The target is precorrin-2 dehydrogenase from Spirochaeta thermophila.

Target sequence: MKLPLLLECEDLPVAVVGAGKVGLRKARTLMEAGARVRVMDPVAEPPAWFRGEWRHEGFLPAHLEGVVLVVAATSDAGLNARICEEARARGILACNAGGKEGRVVSFMTSFRWNDLVVALGSEEGDVRKTITARRMLYDLLMGSPH

Starting binder sequence: EEEIKLFEVEDPDGNMYSLEYEGESFTLDYSDDDDGMMVIFNANGEDVGAAESIADSDPEEIKEIAKKLIEAYLKKKQ

Computed backbone of the complex, before any changes:
């Protein structure tokens, strides 16, 4: 059973492994929420908007030191699963952004309405249903699409 | 055939876009989950098509996929 939560991200030490499109999107979300973000990718260069620690390395267990949340977002599903295993062994919350194996945390789809956050997650991980429901709620709360 | 025009609709995650094709309005809703998915909705909020495994697709590829989904939908309406 999944529990919806709000995470206070100000100065929260988080790691993102993999700087592909998904990884960078997660890193940007976390950084804009105030987290202290460490990104690991052996090839990619930090984009202009990035503010945080960037390591031009592949994943090493030492990268989890001082971290409370890790996002595994590499193109290697086996590596993502191993990152989640290392996190679990250390009591670190893990989000596998490339698959469901070892995933403890999932990002919810959300939007802001006034000073509230409206968020949706699927217990079954049904992405299409989640997208459809978000569209319906957005249209309901915002009135006609604008 | 007209060119797809993609417009960005602001939301907290930047996952919702407005589209126009052949004088009709659509939206594109995207999620990073499960290697990326998008759903296209018509002006009435009906799901007219979806694409999976698109996390690595660039914006031009996204536009082409969306165009194909919309074209298939419009063809069925006839």
């Amino acid at each position: 059973m999944k529990l919806p939560l709000l995470l206070e991200c100000e100065d929260l030490p988080v790691a993102v492994v993999g700087a592909g499109k998904v990884g960078l999107r997660k890193a940007r979300t976390l950084m804009e929420a105030g987290a202290r973000v460490r990104v690991m990718d052996p090839v990619a260069e930090p984009p202009a908007w990035f503010r945080g620690e960037w390591r031009h390395e592949g994943f090493l267990p030492a990268h989890l030191e001082g971290v409370v949340l890790v996002v595994a977002a590499t193109s290697d599903a086996g590596l993502n699963a191993r990152i989640c295993e290392e996190a679990r062994a250390r009591g670190i919350l893990a989000c596998n952004a490339g698959g469901k194996e070892g995933r403890v945390v999932s990002f919810m789809t959300s939007f802001r309405w006034n000073d509230l956050v409206v968020a949706l997650g699927s217990e079954e991980g049904d992405v299409r249903k989640t997208i459809t429901a978000r569209r319906m709620l957005y249209d309901l709360l915002m009135g006609s699409p604008h | 055939e007209e060119e797809i025009k993609l417009f960005e609709v602001e939301d907290p995650d930047g996952n919702m876009y407005s589209l126009e094709y052949e004088g009709e309005s659509f939206t594109l809703d995207y999620s990073d989950d499960d290697d990326g998915m998008m759903v296209i909705f018509n002006a009435n909020g009906e799901d007219v098509g979806a694409a999976e495994s698109i996390a690595d697709s660039d914006p031009e590829e996204i536009k082409e996929i969306a165009k194909k989904l919309i074209e298939a939908y419009l063809k069925k309406k006839q």

Every structure and change in binding described here comes from computational prediction, and none has been measured.

The first step combines D35L, M37Q and D47S in the binder, and predicted affinity sinks far below that of the starting design, which remains the baseline. Originally, loop residue D35 grazes the target's G98, M37 on the third strand lies against target V127, R128 and I131, and loop residue D47 forms a salt bridge with R128. The variant cannot be placed reliably on the target. Making a hydrophobic contact polar and removing a charge pair could both be costly, but their effects cannot be separated here.

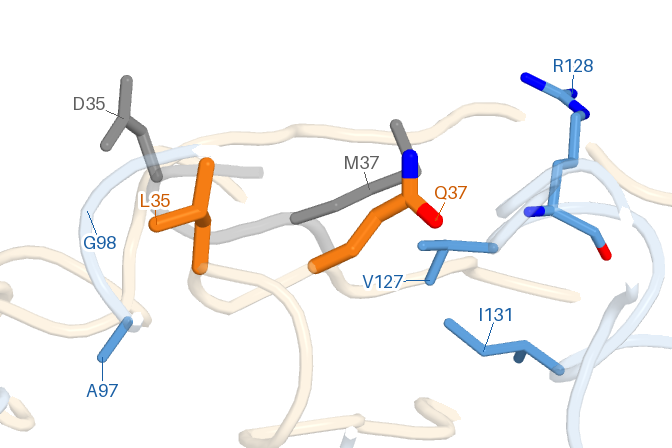
M37Q and D35L near target G98, V127, R128 and I131, with old side chains in gray, new ones in orange and target residues in blue. The close-ups each come from a single predicted structure, whose polar contacts are dashed; the text follows the consensus of the predictions, so the two can differ.

Introducing G49Y into the binder's fourth strand greatly decreases its predicted affinity. The glycine only brushes target R128, and with tyrosine no dependable binding mode emerges. There may be no room for a large ring here, whether against the target or within the binder's own fold.

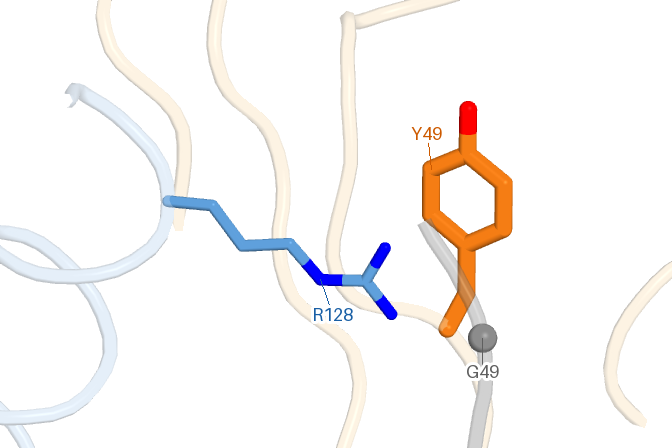
G49Y beside target R128, with the variant laid onto the earlier design's pose.

Predicted affinity for the E10V variant stays about the same, and the baseline is kept. The binder's glutamate sits in a loop at the fringe of target Y138, and valine makes no lasting contact. At this stage the side chain appears to contribute little.

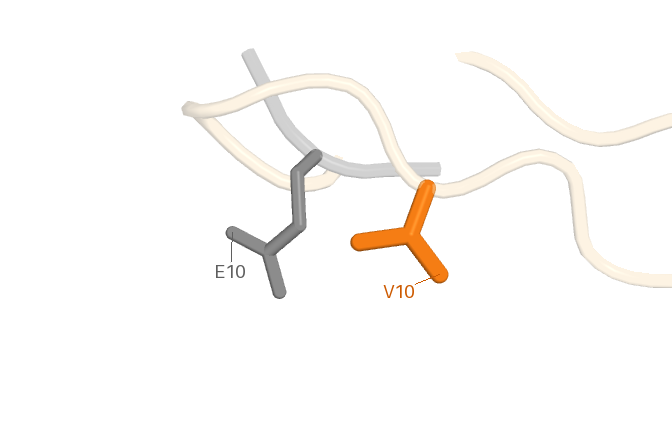
E10V, with no target residue close enough to be drawn.

With D47N, modelled binding suffers badly. The binder's aspartate pairs with target R128, whereas the asparagine variant finds no convincing position on the target. Asparagine keeps nearly the same shape but lacks the negative charge, so the salt bridge is the likely requirement. Serine in the first step also removed this charge, which may have been enough to cause that loss.

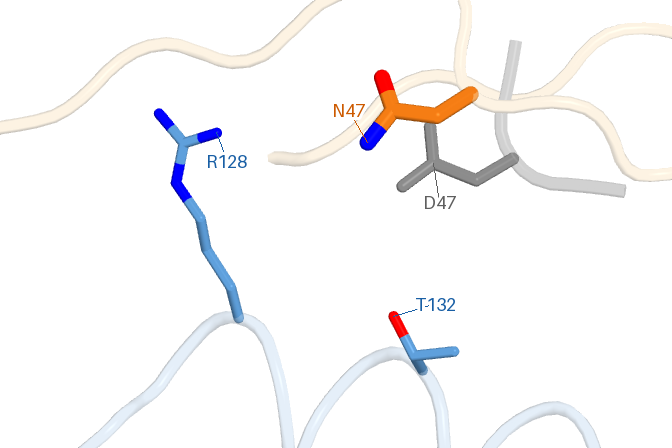
D47N with target R128 and T132.

The variant carrying N15Q, A50W and S57G has a predicted affinity below the baseline. Binder loop residue 15 trades its hydrogen bond with target R25 for one with R134. On the fourth strand, W50 rests against target R128 as alanine did, while loop residue 57 loses its backbone hydrogen bond to target K21. The binder shifts, bringing its D32 to target K26 and its D56 to R25. The bulky tryptophan or the flexible glycine could be responsible, but neither is tested alone.

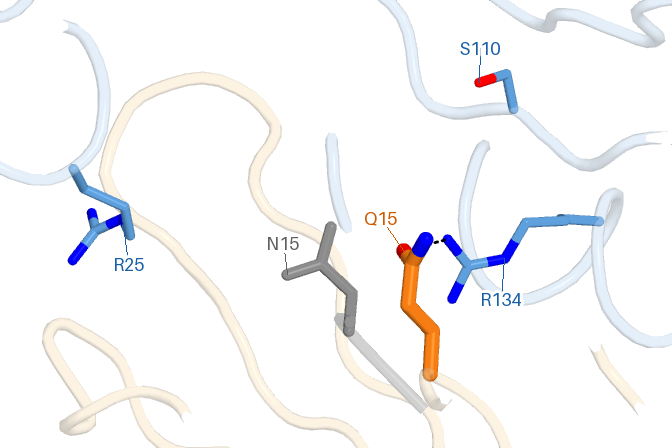
N15Q with target R25, S110 and R134.

Introducing D35G increases the binder's predicted affinity, and this variant becomes the baseline. The aspartate only skims target G98 and the glycine has no persistent contact, so the gain seems indirect. New backbone hydrogen bonds link binder E10 to target Y138 and binder Y30 to target R134, while binder D11 gives up its salt bridge with R134. Glycine may let this acidic loop bend more freely and the binder settle differently.

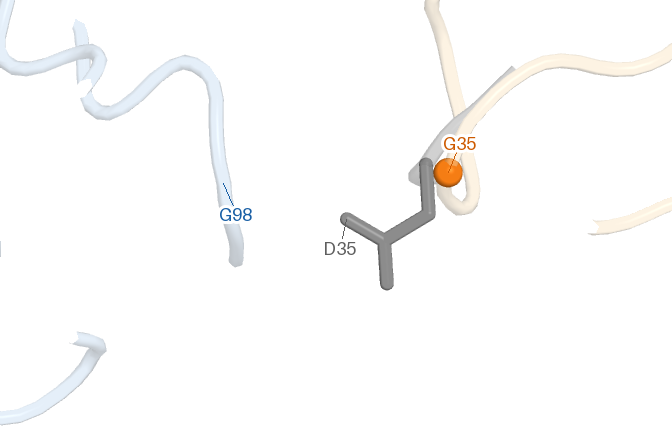
D35G beside target G98.

Predicted affinity for N15Q, now made alone, is essentially unchanged, and the edit is not kept. The longer amide again moves the binder's hydrogen bond from target R25 to R134, apparently an even exchange. This points toward A50W or S57G as the source of the earlier loss, although the baseline has since changed.

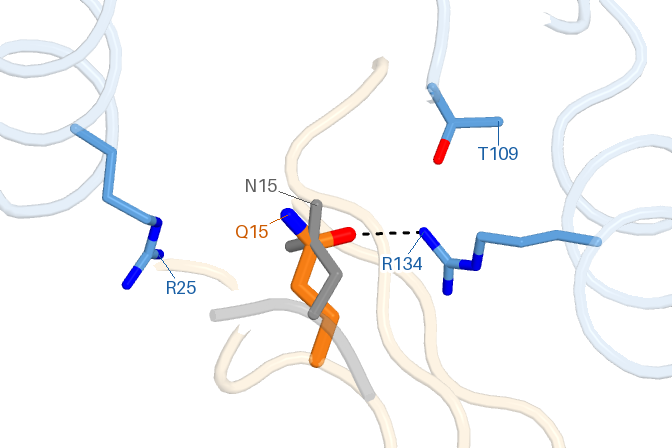
N15Q with target R25, T109 and R134.

With M16Q, Y30E and S57Q together, modelled binding suffers heavily. M16, on the binder's first strand, lies across target R134, R135 and Y138, and glutamine loses that contact. On the second strand, Y30's backbone hydrogen bond to R134 gives way to a salt bridge between E30 and target K21. Q57 lacks the serine's backbone bond to K21, and binder T27 and D29 no longer press against R135. New salt bridges from binder D11 and D13 to R134 do not compensate, suggesting that added charge pairs are a poor substitute for close packing along this helix.

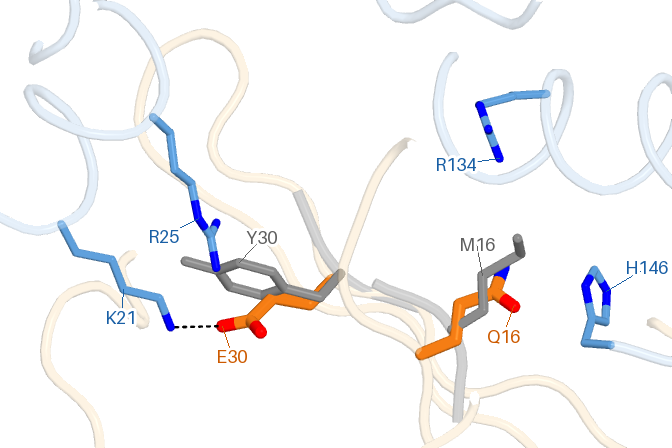
M16Q and Y30E with target K21, R25 and R134, the old binder laid onto the new pose.

The G14A, Y30I and F41I variant's predicted affinity falls far below the baseline, and no trustworthy complex is obtained. In the baseline, binder loop residue G14 has no regular partner, Y30 makes its backbone bond to target R134, and F41 on the third strand covers target I131, T132 and R135. Isoleucine is hydrophobic but branches near the backbone, and may not reproduce the reach of a flat ring. Any of the three edits could contribute.

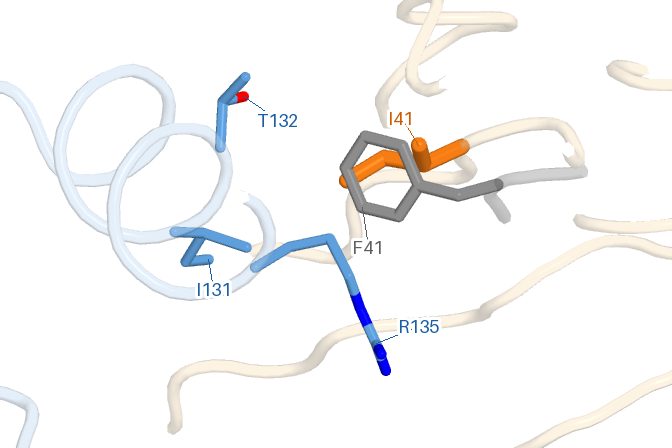
F41I with target I131, T132 and R135.

Introducing M16W, Y17D and T27Y sharply decreases predicted affinity, again leaving the binder without a well-defined placement. All three positions lie near target R135: M16 rests against it, neighboring Y17 grazes it, and T27 on the second strand both touches it and hydrogen-bonds to it. Two large rings may crowd this arginine, and aspartate may weaken the binder's first strand, though the step does not distinguish these explanations.

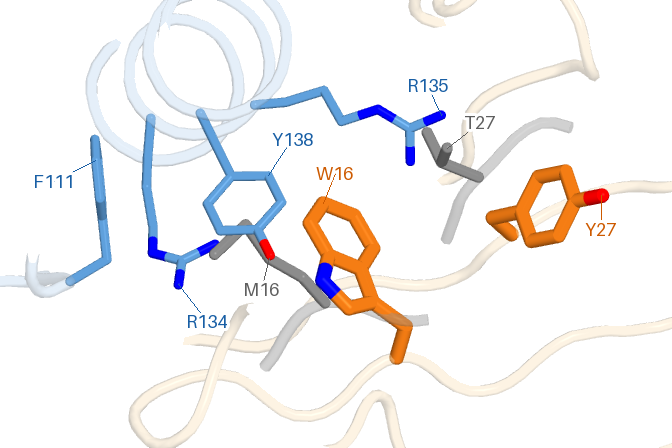
M16W and T27Y with target R134, R135 and Y138.

Predicted affinity for the F41H and A43K variant goes up, and both edits enter the baseline. The binder's H41 preserves the phenylalanine's contacts with target I131, T132 and R135 and adds a hydrogen bond to T132. A flat ring with polar nitrogens plausibly suits this partly polar patch. In the adjoining loop, K43 just reaches target H146, where alanine had no contact. Binder V39 also meets target R128, and binder E10 meets P145 while approaching the like-charged D139. Histidine offers the clearer explanation, but its share is not isolated.

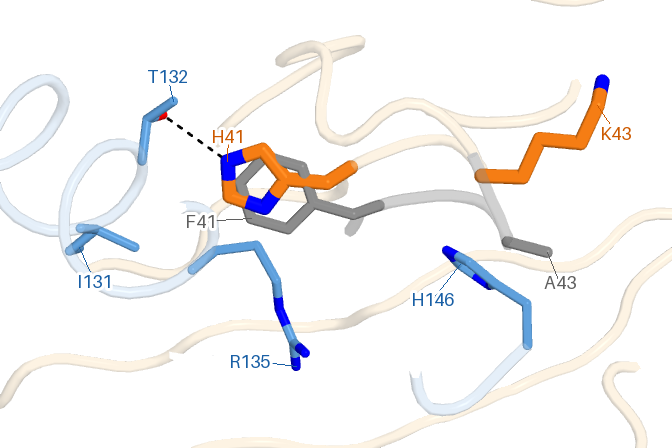
F41H and A43K with target I131, T132, R135 and H146.

With D56Y, modelled binding weakens. The binder's loop aspartate lightly touches target K21, the tyrosine touches R25 just as lightly, and binder E10 loses contact with target P145. These small changes explain little, although a negative charge may suit this basic region better than an aromatic ring does.

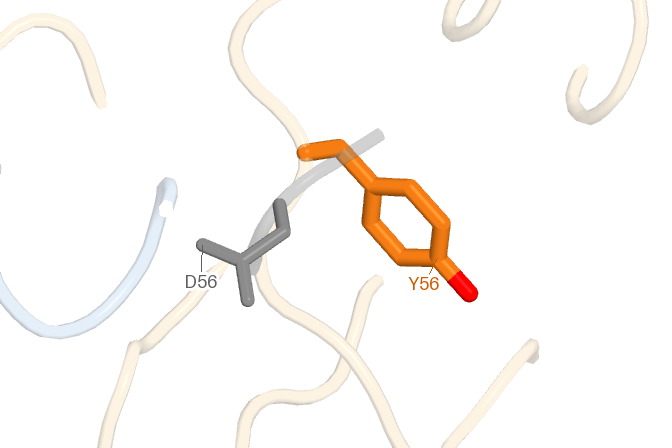
D56Y, with the old binder laid onto the new pose and no target residue close enough to be drawn.

The variant with D29E, H41Q and A50V has a predicted affinity far below the baseline. On the binder's second strand, E29 retains the salt bridge with target R135 and also reaches I131, while V50 still lies against target R128. Q41, however, loses the contact with I131 and the hydrogen bond to T132, only skimming T132 and R135. Binder V9 picks up target Y138 and D11 pairs with R134, but E10 loses a salt bridge to R135. Both variants lacking a ring at position 41 fare poorly, which suggests that the ring matters, though each carries other edits.

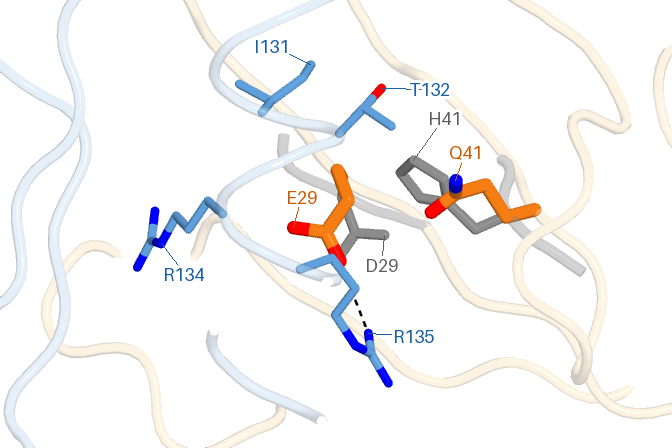
D29E and H41Q with target I131, T132, R134 and R135.

Introducing S25V, G45S and A55G increases predicted affinity, and all three are carried forward. V25, on the binder's second strand, turns a glancing contact with target H146 into real packing. Loop residue 45, which as glycine grazed target T132 and M136, now offers a hydroxyl that can hydrogen-bond to D139. G55 stays loosely near target K21 and V22 and adds a light touch on R25. Elsewhere, binder D13 pairs with target R112 and binder S31 hydrogen-bonds to T109, while D32 no longer lies against R25. The gain may be spread over several of these changes.

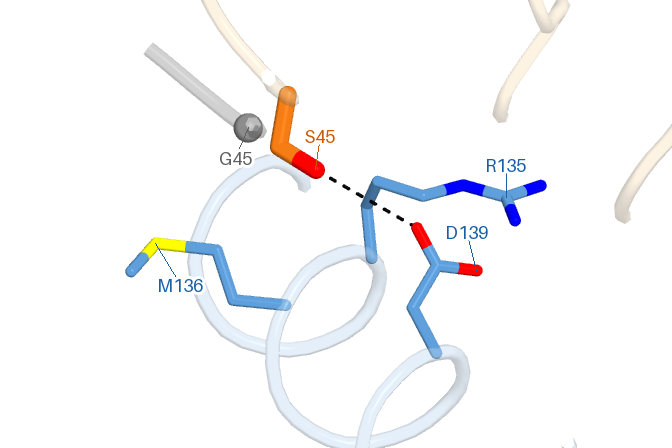
G45S with target R135, M136 and D139.

Predicted affinity for the G14A and S31A variant goes down. A31, on the binder's second strand, still touches target I131 but has no hydroxyl to bond with T109. A14 gains a backbone hydrogen bond to target R134, where glycine only brushed R25. Binder Y30 and D32 gain contacts with R25, but binder E10, D13 and N15 lose their bonds to target Y138, R112 and R25, respectively. The missing hydroxyl or a stiffer loop at position 14 could account for the decline.

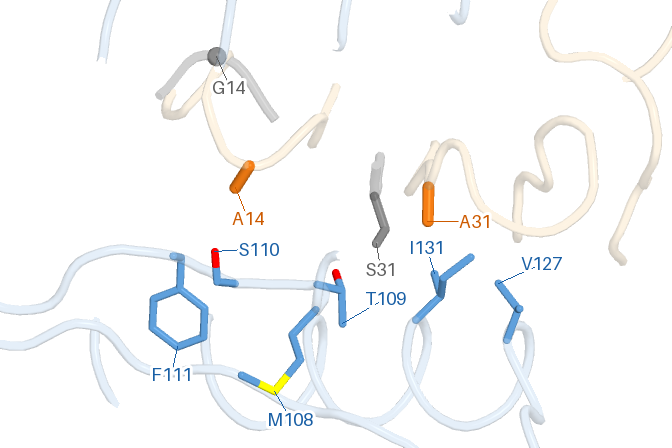
S31A and G14A with target T109, S110, V127 and I131.

With S18R, D33Q and S57E, modelled binding improves, and the variant becomes the baseline. The binder's loop residue Q33 keeps the aspartate's contacts with target F107 and V127, nonpolar neighbors that may prefer an uncharged side chain. E57 lies against target K21, which serine had come to touch only lightly. On the first strand, residue 18 exchanges a faint contact with target P145 for a position near the like-charged R135, so the gain may come in spite of that edit. Binder G14 and G55 gain backbone hydrogen bonds to target R25, and binder D34 leaves V127 and bonds to S106, while D32 loses its salt bridge with R25.

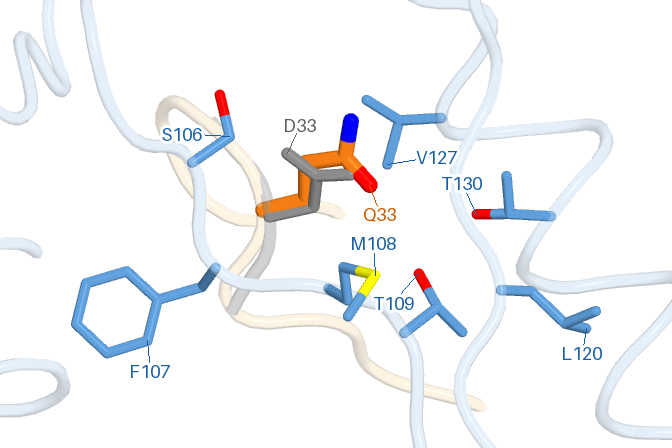
D33Q with target S106, F107, T109 and V127.

This design is the best overall, with a confidently modelled interface and a predicted affinity far above the start. It carries S18R, S25V, D33Q, D35G, F41H, A43K, G45S, A55G and S57E.

Final binder sequence: EEEIKLFEVEDPDGNMYRLEYEGEVFTLDYSDQDGGMMVIHNKNSEDVGAAESIGDEDPEEIKEIAKKLIEAYLKKKQ

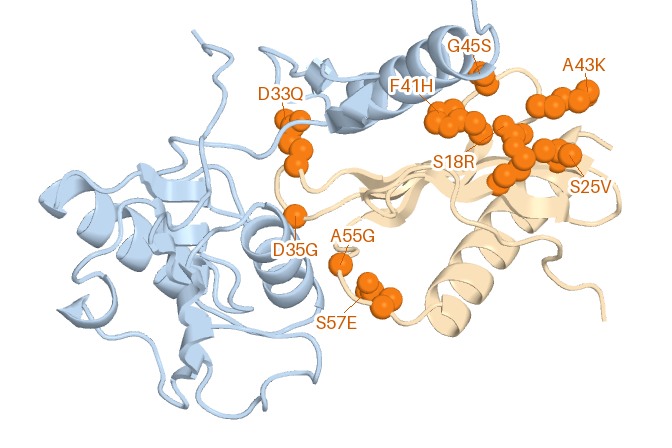
The final complex, with the target in pale blue, the binder in pale orange and side chains that differ from the start as orange spheres.

The predictions favor a binder that lays its strands against the target helix running from V127 to D139. Acidic binder residues meet its arginines, with D47 at R128 the best-supported requirement and D29 and E10 at R135. Close packing comes from binder M16 against R134, R135 and Y138, from M37 and V39 around I131, and from a ring at position 41, where histidine also bonds to T132. Small hydroxyl side chains at binder positions 27, 31 and 45 reach target R135, T109 and D139.

Around this core, the predictions favor glycine at binder position 35, whose backbone finally bonds to target A97, and a neutral Q33 beside F107 and V127. Acidic residues at binder positions 56, 57 and 61 suit the basic patch around target K21 and R28. The clearest things to avoid are neutralizing D47 and placing tyrosine at 49 or 56. On the weaker evidence of combined edits, the predictions also disfavor replacing M16 or G14, enlarging T27 or A50, and removing the hydroxyl at 31 or the ring at 41.